Design review of a minibinder against an Acb2/Tad1 hairpin domain-containing protein

The target is an Acb2/Tad1 hairpin domain-containing protein from Gammaproteobacteria, and the chain used here may be one domain of it.

Target sequence: MKGVDVIGTFNNESKAPIDEIKKRAAELIDLIQVTGLNGRHNAIATTHIETATMFAVKSIFTPDGK

The site is almost entirely helical. At one end the target presents Arg40, Ala43, Ile44, Thr47 and His48. Glu50 and Thr51 lie in the middle, and beyond them is a hydrophobic surface of Ile18, Met54, Phe55 and Phe61, bordered by Lys22 and Lys58.

Starting design: SLKAFLKGEIRIYKAIVNEMLDDVNNPEYAKAAKEFGADEFKKDLEELKKDQQAFLDDDEESEDDEKIFLALAARLSPLLRQGIDFLDLIANN

Predicted starting complex, target first:
């Protein structure tokens, strides 16, 4: 989604979906790293969140069926 | 075993490295790849993939298996960040 799809409402309701996904993924990773006691589990969880972020971003601009 | 589990994770990670290589080598994104400076990124991906395969090919259980796994995962993390940044560049062009 383009960040300026709706001029005049951008500052309240719309954010670039990619930036929002990246921000929430980073927040989840940070939470895991602060709270998790097991380094291996933290590393695996982090890698999977990063991977999910990559595909979520790709999905935003990749038409269905491709 | 622990090593069998870790190999399962490394197979997944290697597939993800291949996905990033496919993206950066995609002819539709050649201009973005040049702007991104993708040559070093590709080289780093290929080097990691080689070391991931070496871990998969080693059948001997070792007290170092978890340490090696964690080092491979740590090398993957910044490359995933770069892969996401590359896709972000494509989406915003």
């Amino acid at each position: 989604m383009k960040g300026v799809d709706v001029i005049g409402t951008f500052n309240n309701e719309s954010k670039a979906p990619i930036d929002e996904i990246k921000k929430r993924a980073a927040e989840l990773i940070d939470l895991i790293q602060v709270t998790g006691l097991n380094g291996r589990h933290n590393a695996i969880a982090t890698t999977h969140i990063e991977t999910a972020t990559m595909f979520a971003v790709k999905s935003i601009f990749t038409p269905d069926g491709k | 075993s622990l090593k069998a589990f870790l190999k399962g994770e490394i197979r997944i990670y290697k597939a993800i490295v291949n996905e990033m290589l496919d993206d950066v080598n995609n002819p539709e994104y050649a201009k973005a790849a040049k702007e991104f400076g993708a040559d070093e990124f590709k080289k780093d991906l290929e080097e990691l993939k080689k070391d991931q395969q070496a871990f998969l090919d080693d059948d001997e259980e070792s007290e170092d298996d978890e340490k090696i796994f964690l080092a491979l995962a740590a090398r993957l993390s910044p490359l995933l960040r770069q892969g996401i940044d590359f896709l972000d560049l494509i989406a915003n062009n």

This 93-residue minibinder meets the site with helices 1 and 4. Each step makes one or more swaps in the best design so far and is judged against it. All structures and changes in binding described here are computed, and none is measured.

1. With L2Q+E19R+F69Q in place, predicted binding falls sharply. Binder Glu19, on helix 1, forms a salt bridge with target Lys58, and arginine replaces that attraction with a like charge while losing contact with target Met54. Binder Gln2 gives up the leucine's packing against target Arg40, and binder Gln69 hydrogen bonds to that arginine instead of covering target Ile44. Binder Phe5 and Glu9 also leave Ile44, and Glu9 loses its hydrogen bond to target His48. Charge repulsion and lost packing are both plausible causes, but the swaps cannot be separated. The starting design stays.

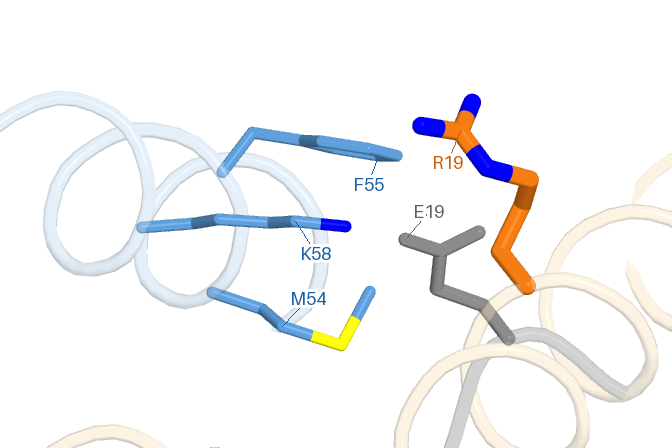
E19R is shown with target Met54, Phe55 and Lys58, with the old side chain in gray, the new one in orange and target residues in blue. In every panel, a dashed line is a polar contact in that particular model; the description keeps to bonds found in a majority of the models.

2. As a variant of the starting design, A73V is predicted to be a stronger binder. Binder Ala73, on helix 4, only grazes target Thr47, whereas valine rests against target Ala43. A surface alanine leaves room above it, and the two added methyl groups probably fill that space. A73V is carried forward.

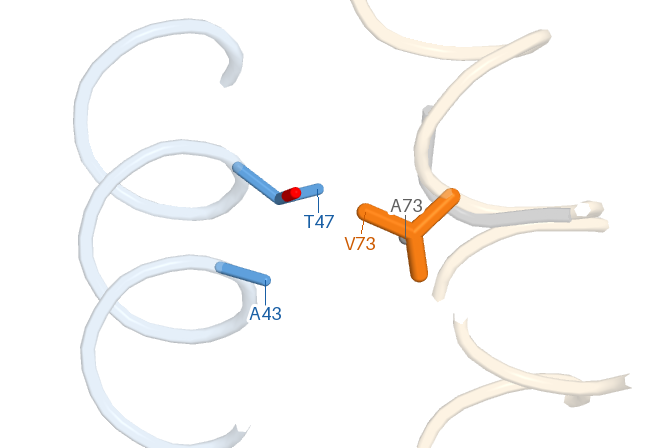
A73V is shown with target Ala43 and Thr47.

3. The binder with E63D+L76H+G83S is predicted to outbind the best design so far. On helix 4, binder Ser83 reaches target Met54, where glycine makes no lasting contact. Binder loop position 63 stays off the target, and binder position 76 only brushes target Thr47 as either leucine or histidine. Binder Val73 now also packs against Thr47. Serine may help by adding contact and removing a flexible glycine from a helix, though its share is not isolated. All three swaps are carried forward.

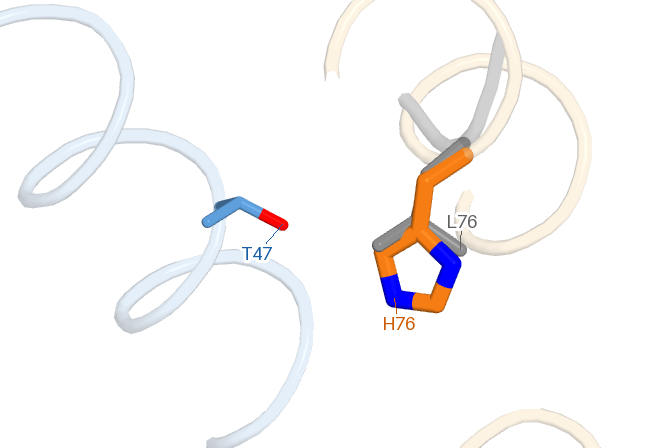
L76H is shown with target Thr47.

4. With E9D in place, computed binding drops steeply. Binder Glu9, on helix 1, hydrogen bonds to target His48. Aspartate has the same charge but is one methylene shorter, and it loses that bond and only skims target Ile44. Binder Phe5 also comes off Ile44. Binder Tyr13 takes up packing and a hydrogen bond with His48, which evidently does not compensate. The position seems to need glutamate's reach, and the swap is dropped.

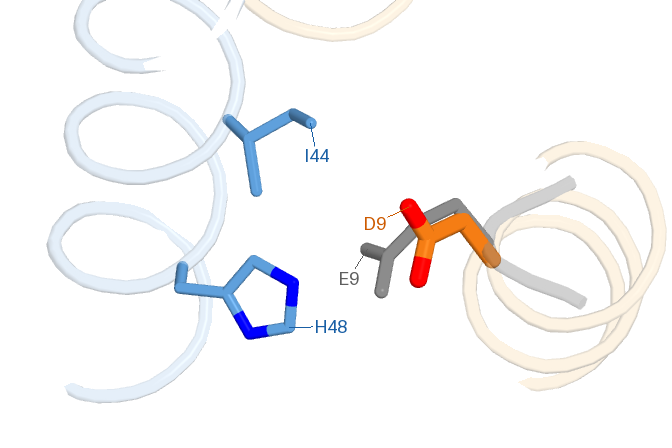
E9D is shown with target Ile44 and His48.

5. As a variant of the best design so far, E28K+P78G is a weaker binder in the prediction. Binder loop residue 28 loses a faint contact with target Lys66, and binder position 78, in helix 4, has no settled contact before or after. Nearby, binder Ser77 gains a hydrogen bond to target Thr47 and binder Leu80 meets target Thr51 and Met54, but binder Asp85 loses its salt bridge to target Lys22. Replacing rigid proline with flexible glycine may change how the helix lies along the site. Neither swap is kept from this step.

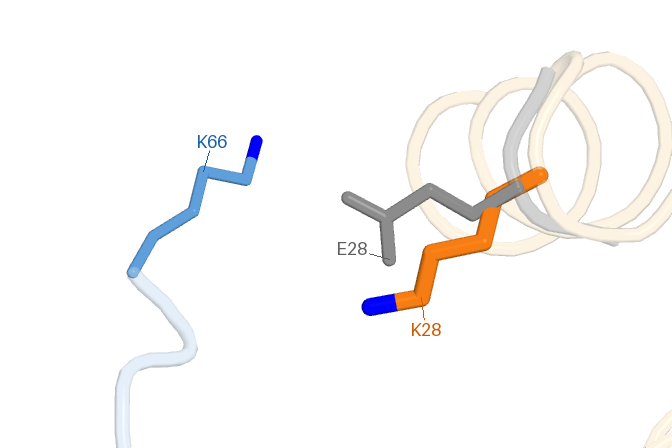
E28K is shown with target Lys66.

6. The binder with I16T roughly matches the best design so far in predicted binding. Binder Ile16, on helix 1, lies against target Thr51 and Phe55, while the smaller threonine lies against target Met54. The salt bridge from binder Asp85 to target Lys22 is again lost, so that loss alone is unlikely to explain step 5. Threonine shares isoleucine's branched shape and appears to trade one packing partner for another. With no gain, Ile16 stays.

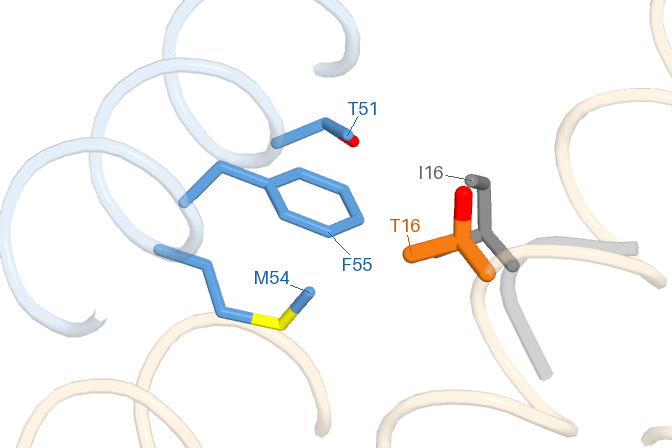
I16T is shown with target Thr51, Met54 and Phe55.

7. With F69H+D88E in place, modelled binding falls. Both swaps are on helix 4. Binder Glu88 behaves like the aspartate, touching target Ile18 and pairing with target Lys22 while close to the like charge of target Asp19. Binder His69, however, only grazes target Arg40 and Ile44, where phenylalanine packs on Ile44. Binder Glu9 trades its bond to target His48 for a salt bridge to Arg40, and binder Phe5 and Ile16 lose packing as binder Tyr13 and Val73 gain contacts. A polar ring beside the hydrophobic Ile44 is the likelier cause, though it is not tested alone. Both swaps are dropped.

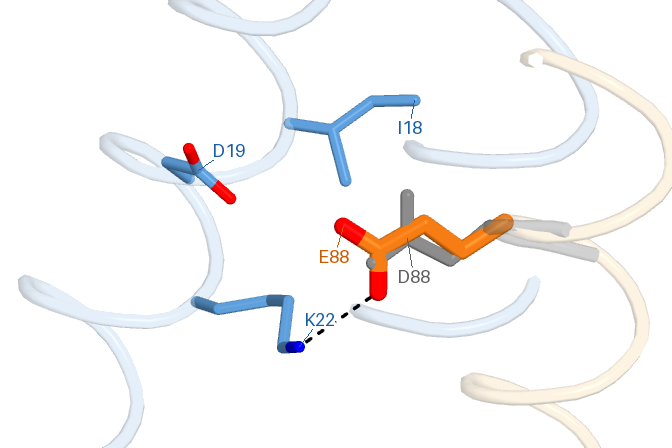
D88E is shown with target Ile18, Asp19 and Lys22.

8. As a variant of the best design so far, M20L+E28Q is expected to bind more weakly. Binder position 20, on helix 1, contacts target Met54 with either side chain, and binder Gln28 loses the faint contact with target Lys66. Binder Glu19 and Asp23 stop packing against target Met54 and Lys58, respectively, while new contacts include binder Tyr29 with target Phe61. Branched leucine may fit less easily than flexible methionine, but the contacts give no clear explanation. Neither swap is kept.

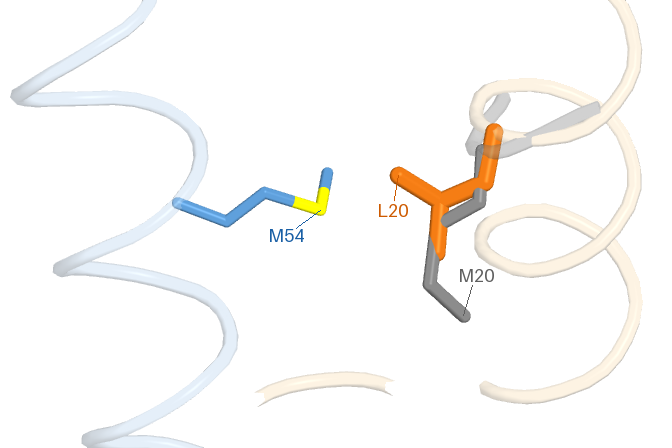
M20L is shown with target Met54, with the old binder laid onto the new pose.

9. The binder with L6P+E28K outbinds the best design so far in the prediction. Binder position 6, early in helix 1, only brushes target Arg40 before and after, and binder Lys28 has no lasting contact. Elsewhere, binder Phe5 gains packing against Arg40, binder Tyr13 hydrogen bonds to target Thr47, and binder Leu80 takes over from Val73 in packing against that threonine. Proline may reshape the start of the helix and so reposition its neighbours. E28K also appears in the unfavorable step 5, but neither swap is tested alone, so the credit remains uncertain. Both are carried forward.

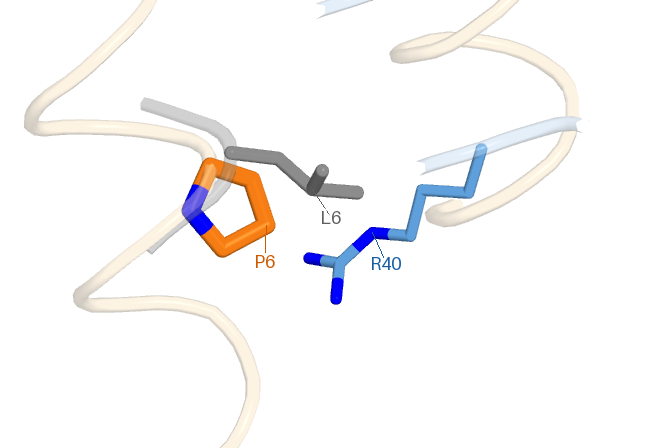
L6P is shown with target Arg40.

10. With E66D+R81E+L87Y in place, predicted binding declines. All three lie on helix 4. Binder Asp66 keeps the salt bridge to target Arg40, and binder Tyr87 keeps leucine's contacts with target Met54, Lys58 and Phe61 while adding target Val57. At binder position 81, a salt bridge to target Glu50 becomes two neighbouring negative charges. That reversal is the most evident liability, although binder Phe5, Tyr13 and Ile16 also lose contacts and the other swaps may contribute. None is kept.

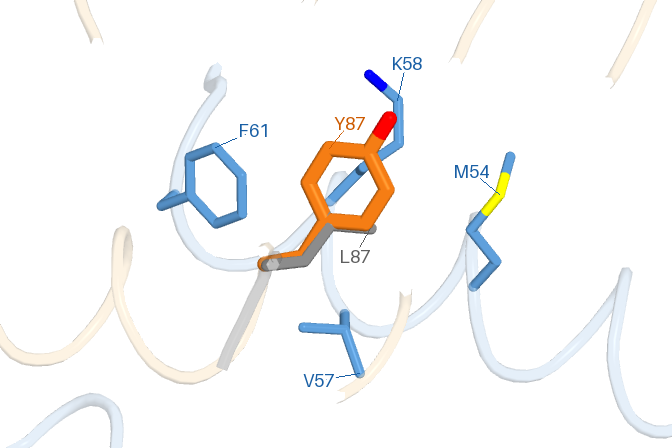
L87Y is shown with target Met54, Val57, Lys58 and Phe61.

11. As a variant of the best design so far, Y13F+V73T is computed to be a much weaker binder. Binder Phe13 still lies against target Thr47 but lacks the hydroxyl that hydrogen bonds to it. Binder Thr73 still meets target Ala43, but brings a hydroxyl to a side chain that cannot pair with one. Binder Ile16 also leaves target Phe55. The pair plausibly removes a satisfied polar group and adds a poorly satisfied one, and it is dropped.

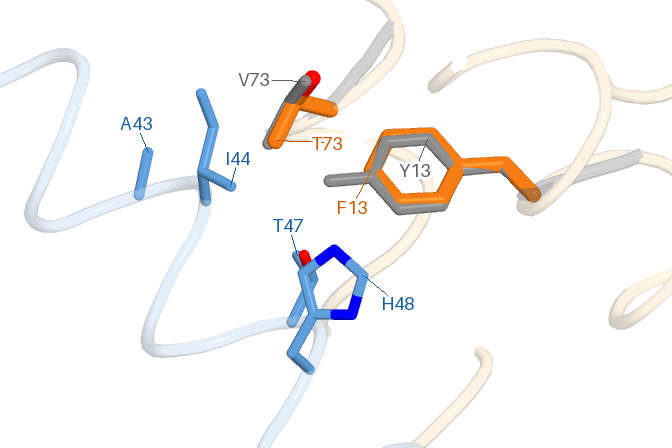
Y13F+V73T is shown with target Ala43, Ile44, Thr47 and His48.

12. The binder with F5Y+L87F is predicted to underperform the best design so far by a wide margin. Binder Phe5 packs against target Arg40 and Ile44, and tyrosine hardly touches either. Binder Phe87 keeps target Lys58 and Phe61 but exchanges target Met54 for Val57. Binder Ile16, Ile84 and Asp85 lose contacts with target Phe55, Glu50 and Lys22, respectively. Larger side chains at both ends may unseat the helices, though either swap could dominate. Both are dropped.

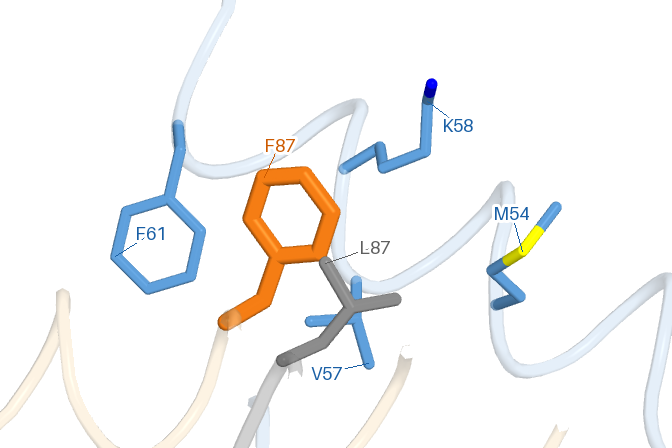
L87F is shown with target Met54, Val57, Lys58 and Phe61.

13. With E9D+F69L+N92Q in place, modelled binding falls sharply. As in step 4, binder Asp9 loses the hydrogen bond to target His48. Binder Leu69 fails to cover target Ile44, binder Phe5 loses its packing, and binder Tyr13 loses its bond to target Thr47. Binder position 92, at the end of helix 4, only skims target Lys15 either way. E9D alone causes a large predicted loss earlier and could account for this one, so the cost of the other swaps is unknown. None is kept.

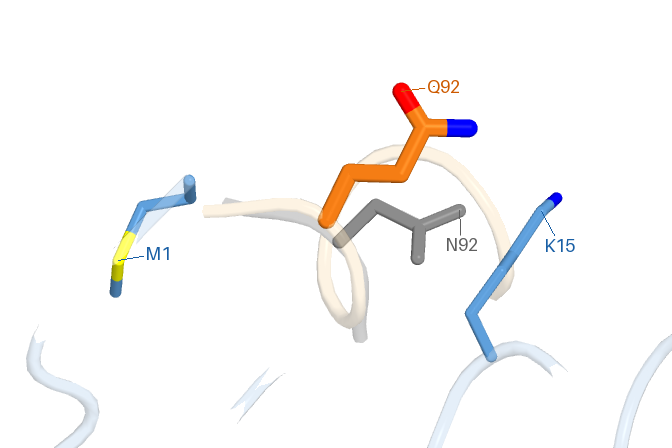
N92Q is shown with target Met1 and Lys15.

14. As a variant of the best design so far, A91L is predicted to bind far more weakly. Binder Ala91, late in helix 4, sits against target Phe61, and leucine additionally reaches target Ile18. Further back, binder Ser83 loses target Met54, binder Ile84 loses target Glu50, and binder Tyr13 loses its hydrogen bond. The larger side chain probably acts as a wedge, gaining local contact at the expense of the overall fit. Ala91 stays.

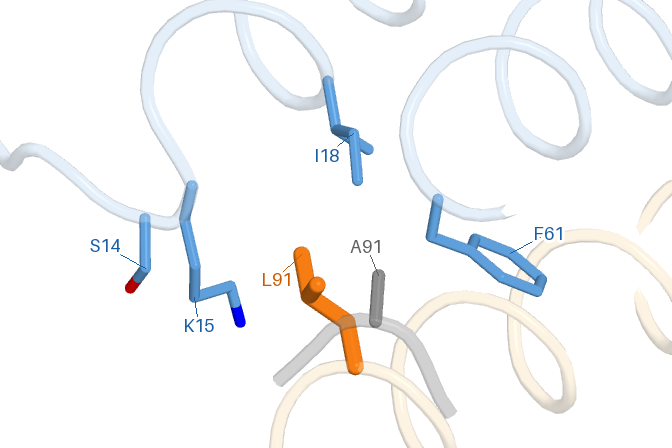
A91L is shown with target Ser14, Lys15, Ile18 and Phe61.

15. The binder with Y13F underperforms the best design so far in computed binding. The ring still packs against target Thr47, now joined by binder His76, but the hydrogen bond is gone. This single swap points to the value of the tyrosine hydroxyl. The loss is smaller than in step 11, which suggests that V73T adds its own cost there. Tyr13 stays.

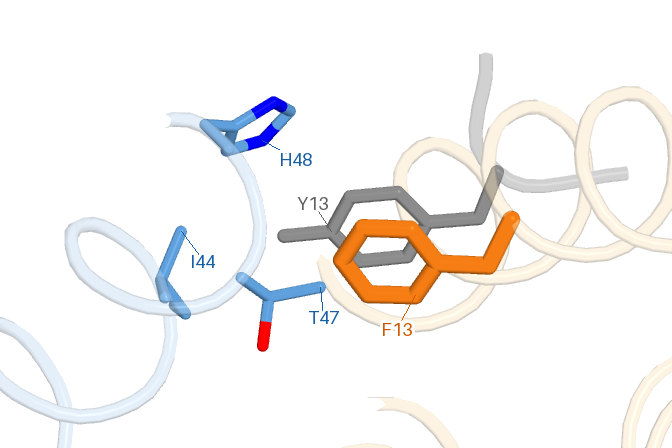
Y13F is shown with target Ile44, Thr47 and His48.

16. With E9K+I90F in place, predicted binding weakens. Binder Lys9 only grazes target Ile44 and His48, without glutamate's hydrogen bond to the histidine. Binder position 90, on helix 4, contacts target Phe61 as either isoleucine or phenylalanine. The lost bond is the likelier cause and agrees with the aspartate variants, though the effect of I90F is unresolved. Neither swap is kept.

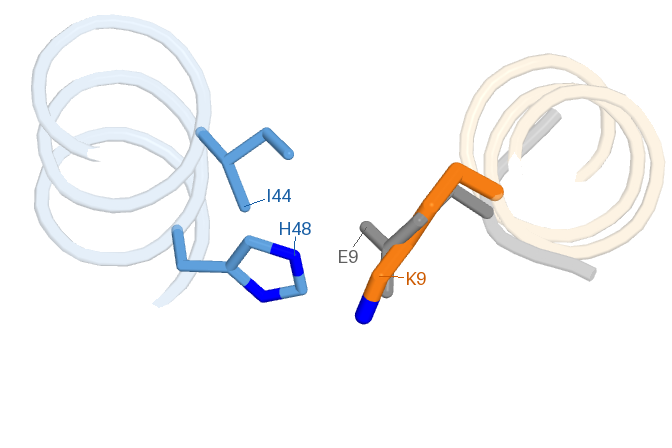
E9K is shown with target Ile44 and His48.

The best design overall comes from step 9 and carries L6P+E28K+E63D+A73V+L76H+G83S. It is predicted to bind far better than the starting design, and its interface is modelled with confidence.

Final design: SLKAFPKGEIRIYKAIVNEMLDDVNNPKYAKAAKEFGADEFKKDLEELKKDQQAFLDDDEESDDDEKIFLALVARHSPLLRQSIDFLDLIANN

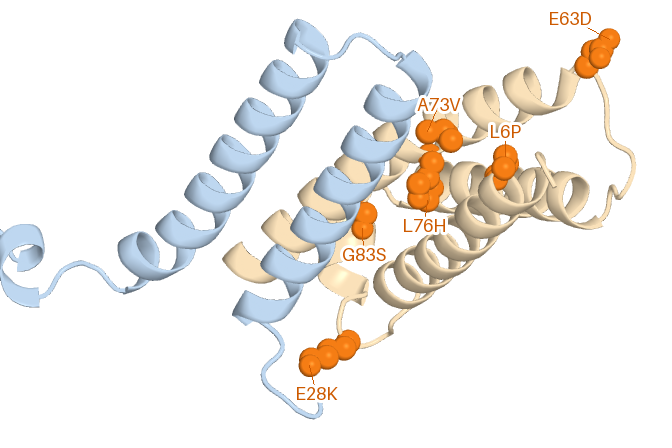
The whole final complex is shown with the target in pale blue, the binder in pale orange and the side chains that differ from the start as orange spheres.

Around target Arg40 and Ile44, the predictions favor nonpolar rings at binder Phe5 and Phe69, with an acid at binder position 66 to pair with the arginine. Beside target Ala43 they favor binder Val73 over alanine, and apparently over threonine. The best-supported polar contacts are binder Glu9 to target His48 and binder Tyr13 to target Thr47, since shortening the first or removing the hydroxyl of the second lowers predicted binding on its own.

Over target Met54, Phe55 and Phe61, the favored design places the aliphatic binder residues Ile16, Met20, Ile84, Leu87 and Ile90, along with small Ser83 and Ala91, and position 16 tolerates threonine. Complementary charges border this patch: binder Glu19 and Asp23 face target Lys58, binder Arg81 faces target Glu50, and binder Asp85 and Asp88 face target Lys22. The predictions argue directly against leucine's bulk at binder position 91. On the weaker evidence of combined swaps, they also favor avoiding charge reversals at binder positions 19 and 81, polar replacements at 5 and 69, aromatic rings at 87 and glycine at 78.